Recognition of a bacterial Ig-like domain by a helical minibinder

A surface rich in lysine and arginine poses a double problem: each of these side chains offers both a charged tip and a hydrocarbon stem, and a partner must accommodate the two. The site considered here, on a bacterial Ig-like domain-containing protein from an Elusimicrobiota bacterium, mixes such residues with aliphatic and polar groups across strands and loops.

Target sequence: MVKKQTKTVVRKTKYEITIDHPKNGEVITHKAHYAVRIGTPNQGVVELSINGSEFYKCRHSVGFWWYDWHNIPQGEHILVARLVDPQKNRTLRKSEPVKCIVK

Starting minibinder, 88 residues: SERERDEKEMRKLLKKYRKATRKLERAAEKASESEREGVLDAARDVYEAVMDDLVKYAVKYGLKMKLVKELLAEAKKLRELIDEIPAQ

Backbone model:
Amino acid sequence: MVKKQTKTVVRKTKYEITIDHPKNGEVITHKAHYAVRIGTPNQGVVELSINGSEFYKCRHSVGFWWYDWHNIPQGEHILVARLVDPQKNRTLRKSEPVKCIVK
Amino acid sequence: SERERDEKEMRKLLKKYRKATRKLERAAEKASESEREGVLDAARDVYEAVMDDLVKYAVKYGLKMKLVKELLAEAKKLRELIDEIPAQ
Repeated sequence: MVKKQTKTVVRKTKYEITIDHPKNGEVITHKAHYAVRIGTPNQGVVELSINGSEFYKCRHSVGFWWYDWHNIPQGEHILVARLVDPQKNRTLRKSEPVKCIVK
Repeated sequence: SERERDEKEMRKLLKKYRKATRKLERAAEKASESEREGVLDAARDVYEAVMDDLVKYAVKYGLKMKLVKELLAEAKKLRELIDEIPAQ
């Protein structure tokens, strides 16, 4: 009976995407580089926007998505990640915005 | 002032988005199986628009401003609606 895959939850599509690092309100003191980490349990492609910029593709590695943020300006930054369906080129979900402060 | 103009615009956007969300909620309740993908696409379009405006004003005013929080709340309502509509 262990093989009984139930269909009860398979048709309810829920997309989740979260910026794991930085945390909201995090202070970043190293401006040369920060590895933004984004998590999602869903299939797709992950992209990141910083301060309302266009979205840039993240790399997938070790179960997470990463954006290598270089030469980071001092000040406050708003980050939003999105999960994209690559076949339809359609946004499935955007993360809650995260603010970080770079000193 | 620019802030006063932006606040007026955000209130206008919120009124528009809340109306759109109510229409989509009713459409989702009444949608046949063949209509569901169209309602889902429309909800995603409104969700994208709300998120774009949320980010635009969060960059200017931060995440703690009342009207920015209201835009975030509207985005969350649209996410819940999207999640309730069965995918094909």

All structures and effects on binding are computed, not measured. Each mutant is compared with the current lead, initially the starting design. Target residues are identified as such; all others belong to the binder.

1. R79Q, in helix 3, is predicted to be neutral. Glutamine lies against target Arg93 just as arginine does, so the contact apparently does not require a positive charge. The starting design remains the current lead.

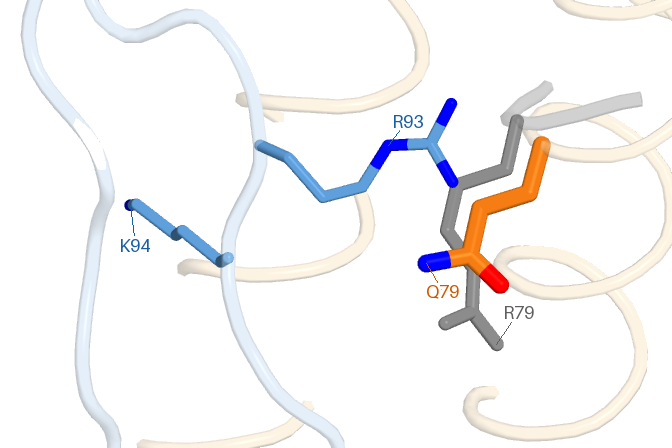
R79Q beside target Arg93 and Lys94, with the old side chain gray, the new one orange and target residues blue. Only one of the repeated predictions is pictured each time, with dashes for its possible hydrogen bonds; the description keeps to bonds found in a majority of the models.

2. With V59W, in helix 2, predicted binding is reduced. Tryptophan keeps valine's contacts with target Asn51 and Ile78, adding hydrogen bonds to that asparagine and the backbone of target Glu76. However, Tyr47 loses its hydrogen bond to the backbone of target Lys94, suggesting that the bulky ring is accommodated at a cost elsewhere.

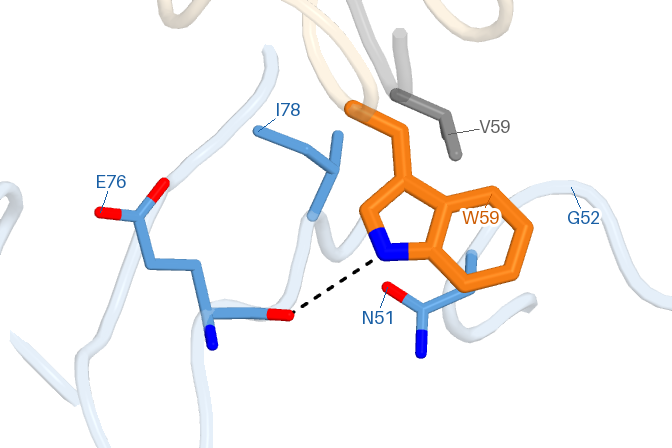
V59W with target Asn51, Gly52, Glu76 and Ile78.

3. Y47R, in helix 2, is predicted to be deleterious. Tyrosine hydrogen-bonds to the backbone of target Lys94, whereas arginine finds no lasting partner and the binder docks differently. A flexible cation is probably a poor substitute for a rigid phenol beside this basic stretch.

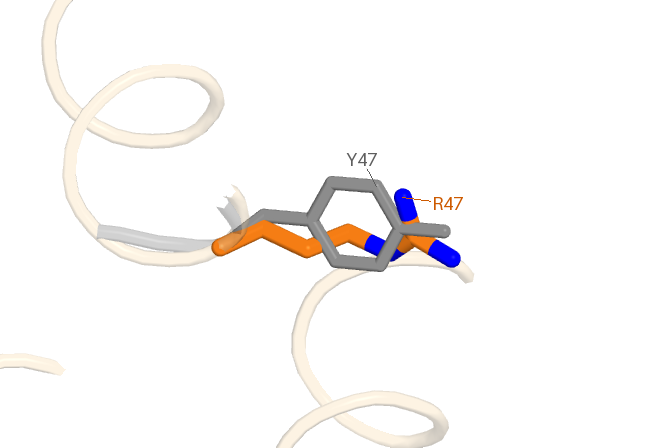
Y47R, with the old binder superimposed on the new pose and no target residue near enough to draw.

4. The helix 2 change V55A sharply reduces predicted binding. Valine only grazes target Gly52 and Val80, and alanine makes no persistent contact. So small a loss hardly explains the effect; valine may also support the binder's own packing.

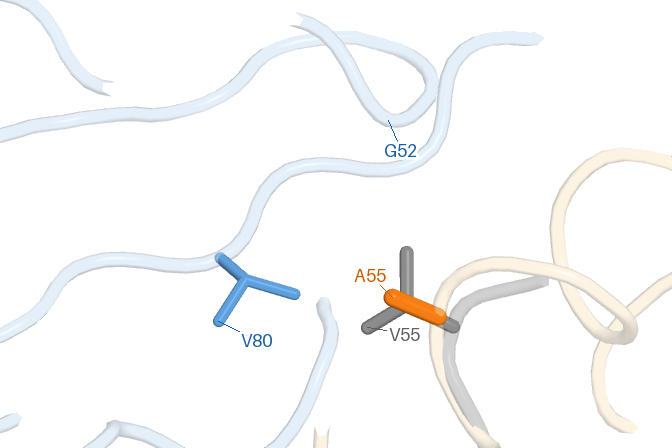
V55A near target Gly52 and Val80.

5. L63D, in the loop between helices 2 and 3, is predicted to be strongly deleterious. Leucine rests against target Ile78, Pro97 and Lys99; aspartate retains only the lysine, forming a salt bridge. The ion pair apparently cannot repay the lost nonpolar contact.

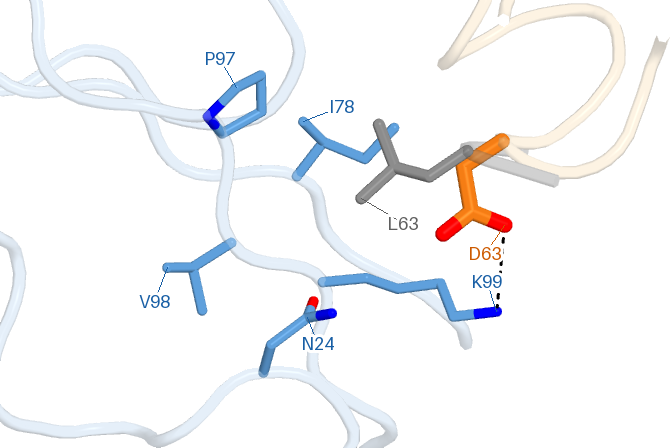
L63D among target Ile78, Pro97, Val98 and Lys99.

6. Predicted binding is greatly reduced by A58V, in helix 2. Alanine sits against target Ile78, while the valine mutant has no reliably modelled binding mode. There is probably too little room for a branched side chain.

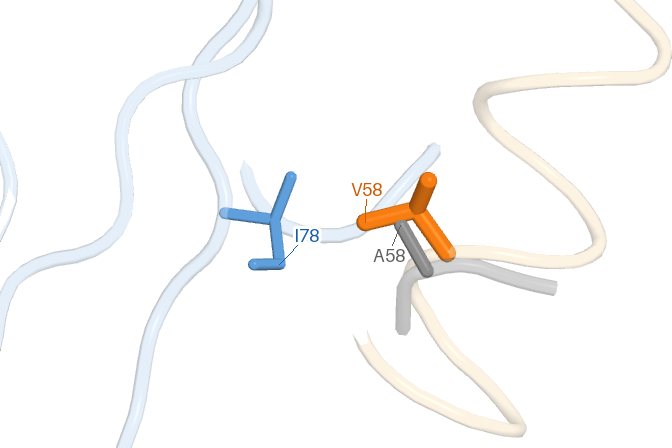
A58V beside target Ile78.

7. V59S, in helix 2, is predicted to be highly deleterious. With serine replacing the valine that meets target Asn51 and Ile78, the binder cannot be placed with confidence. Together with the tryptophan mutant, this suggests a need for a nonpolar group of moderate size.

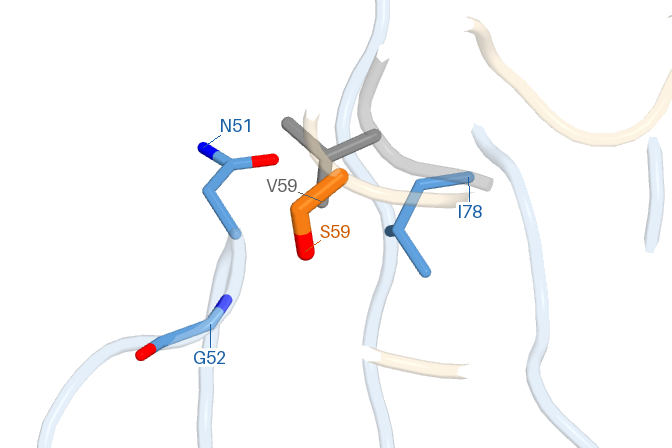
V59S with target Asn51, Gly52 and Ile78.

8. For D83Y, in helix 3, predicted binding falls steeply. Aspartate touches target Lys14 and forms a salt bridge with target Arg93. Tyrosine instead lies against target Tyr15 and Arg93 and hydrogen-bonds to the backbone of target Leu92. The binder shifts and Leu54 leaves target Pro97, so the new contacts seem to cost both an ion pair and distant packing.

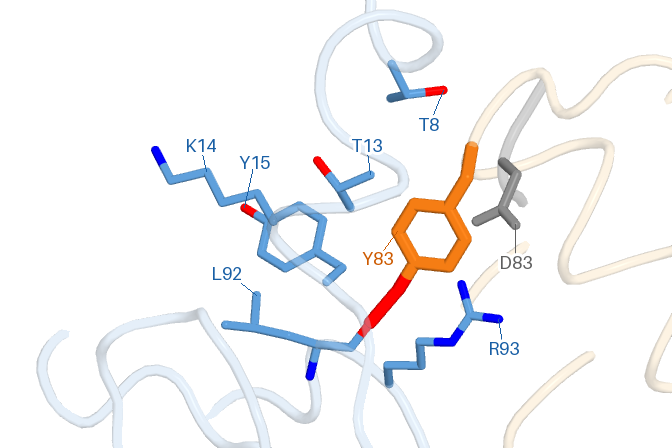
D83Y with target Lys14, Tyr15, Leu92 and Arg93.

9. M51I, in helix 2, is predicted to be strongly deleterious. Both residues contact target Lys94, but with isoleucine the binder moves, separating Leu63 from target Pro97 and breaking the salt bridge between Lys76 and target Glu96. Methionine's flexible, unbranched chain may allow a fit that isoleucine obstructs.

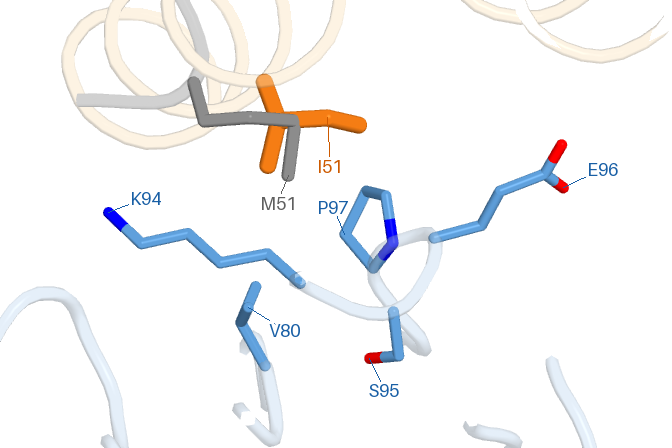
M51I near target Val80, Lys94, Glu96 and Pro97.

10. With E48L, in helix 2, predicted binding is greatly improved. Glutamate touches target Thr91 and pairs with the charge of target Lys94; leucine packs against both. Since Asp52 already provides that lysine with a counter-charge, covering its hydrocarbon stem is plausibly worth more than a second carboxylate. This mutant becomes the current lead.

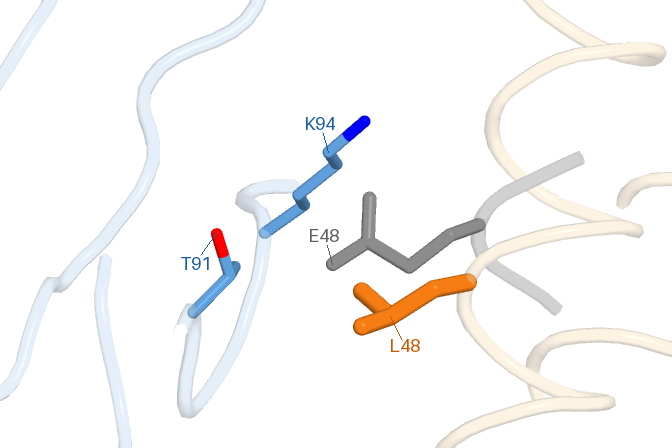
E48L beside target Thr91 and Lys94.

11. R44Y, in helix 2, is predicted to be deleterious. Arginine lies against target Arg90 despite their like charges, while tyrosine contacts target Leu92 instead. Arginines can stack, and that packing may offset their repulsion here.

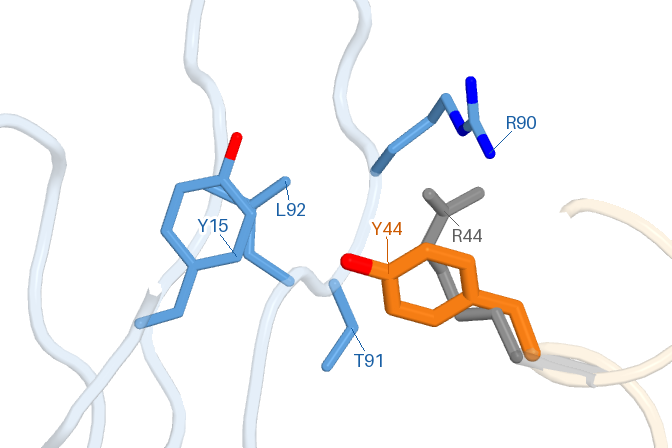
R44Y with target Tyr15, Arg90, Thr91 and Leu92.

12. P86Y, in the C-terminal loop, leaves predicted binding unchanged. Proline has no stable partner, whereas tyrosine reaches target Tyr15. This peripheral aromatic contact seems to add little, and the change is not retained.

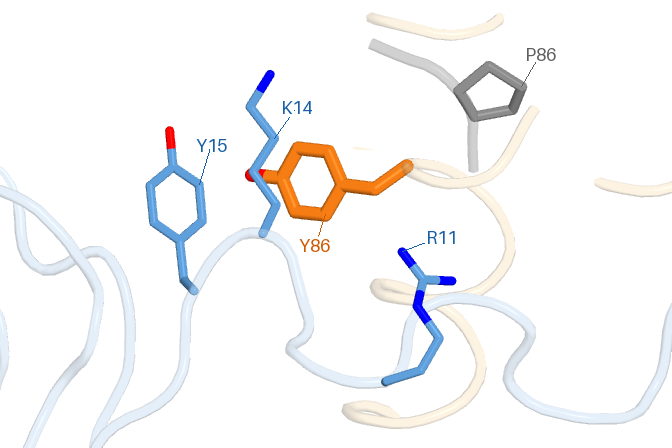
P86Y near target Arg11, Lys14 and Tyr15.

13. R79E, in helix 3, is predicted to be beneficial. In the current lead, Arg79 holds its positive charge close to target Arg93; glutamate keeps the packing without the repulsion, though it forms no salt bridge. New hydrogen bonds join the backbones of Ile82 and Ile85 to target Lys14, and Asp83 to that lysine's backbone. Because glutamine is neutral in the starting design, the gain may reflect the negative charge or these new bonds more than simple removal of arginine. The current lead now carries E48L and R79E.

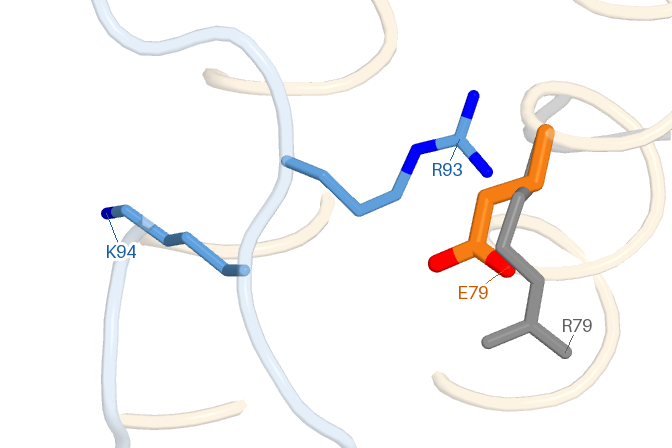
R79E beside target Arg93 and Lys94.

14. L54K, in helix 2, severely reduces predicted binding. Leucine covers target Pro97, and with lysine no dependable complex emerges. Burying a charge against the nonpolar proline ring is a likely obstacle.

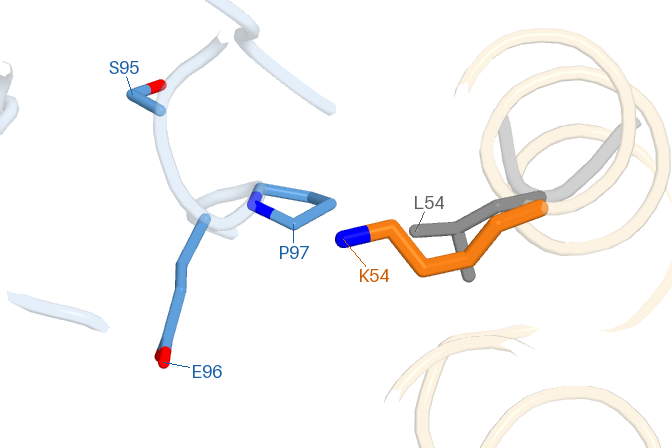
L54K with target Ser95, Glu96 and Pro97.

15. R44Y, now made in the lead containing Glu79, is predicted to be neutral. This helix 2 position again trades target Arg90 for target Leu92, so its contacts do not explain why the earlier penalty disappears. Arg44 is kept.

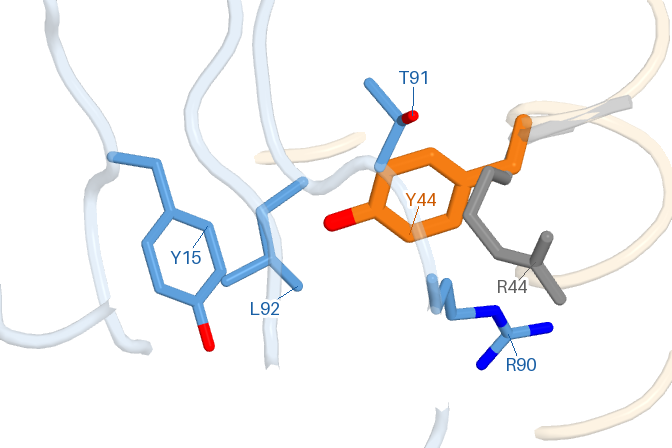
R44Y near target Tyr15, Arg90, Thr91 and Leu92.

16. Predicted binding is reduced by L48N, in helix 2. Asparagine only brushes target Thr91 and Lys94, which leucine covers, and the Ile85 backbone loses its hydrogen bond to target Lys14. Both polar residues examined here fare worse than leucine, supporting a preference for nonpolar packing.

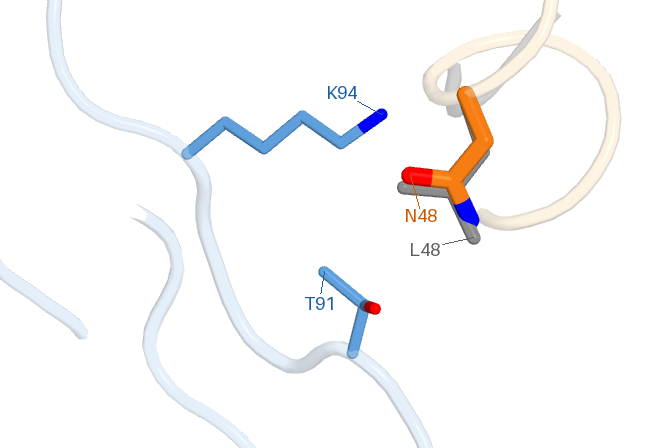
L48N beside target Thr91 and Lys94.

17. D83A, in helix 3, is predicted to be highly deleterious. Aspartate contacts target Thr13, hydrogen-bonds to the backbone of target Lys14 and pairs with target Arg93; alanine merely skims target Arg11. Glu79 takes over the salt bridge, yet Arg44, Ala58 and Leu63 lose packing. As with tyrosine, the distant losses suggest that this carboxylate helps position the whole binder.

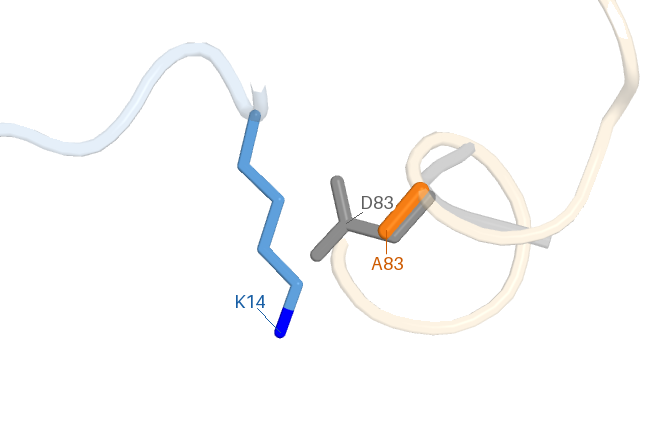
D83A near target Lys14, with the old binder superimposed on the new pose.

18. With L54W, in helix 2, predicted binding is greatly reduced. Replacing the leucine on target Pro97 again leaves no convincing docked arrangement. Tryptophan is probably too large, so both size and polarity appear to matter here.

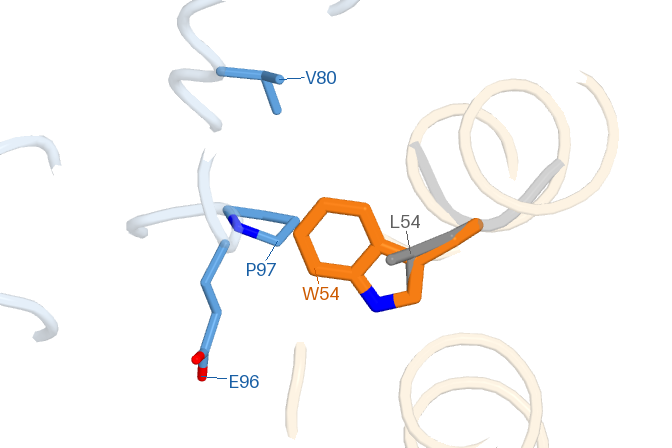
L54W laid onto the earlier design's pose, with target Val80, Glu96 and Pro97.

The best design overall combines E48L and R79E. Its predicted binding is greatly improved over the start, and its interface is modelled with confidence.

Final sequence: SERERDEKEMRKLLKKYRKATRKLERAAEKASESEREGVLDAARDVYLAVMDDLVKYAVKYGLKMKLVKELLAEAKKLEELIDEIPAQ

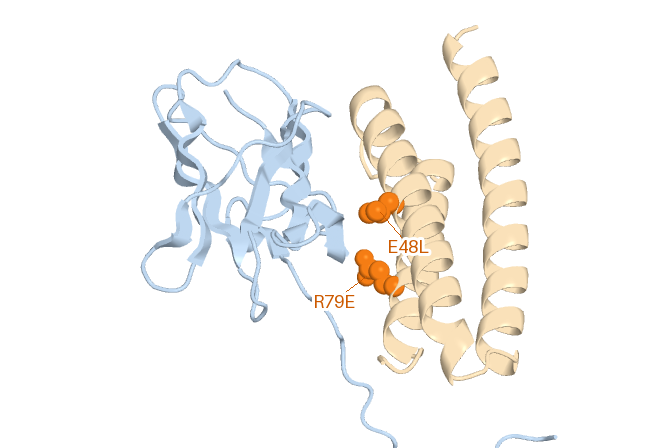
The final complex, with the target pale blue, the binder pale orange and the changed side chains as orange spheres.

For this target, the predictions favor a closely fitted nonpolar face: Leu54 on target Pro97, Val55 on target Val80, small Ala58 and medium-sized Val59 on target Ile78, and Leu63 spanning that isoleucine and proline. Around target Lys94, they favor leucine at 48, unbranched methionine at 51 and a tyrosine at 47 that hydrogen-bonds to the target backbone, with Asp52 supplying the counter-charge. Near target Arg93 and Lys14, they favor acidic residues at 79 and especially 83. Positions 44 and 86 gain nothing from tyrosine. The changes to avoid are those that put charge or polarity into the nonpolar face, alter the size or branching of its side chains, or give up Tyr47 or Asp83, even when the replacement makes new contacts of its own.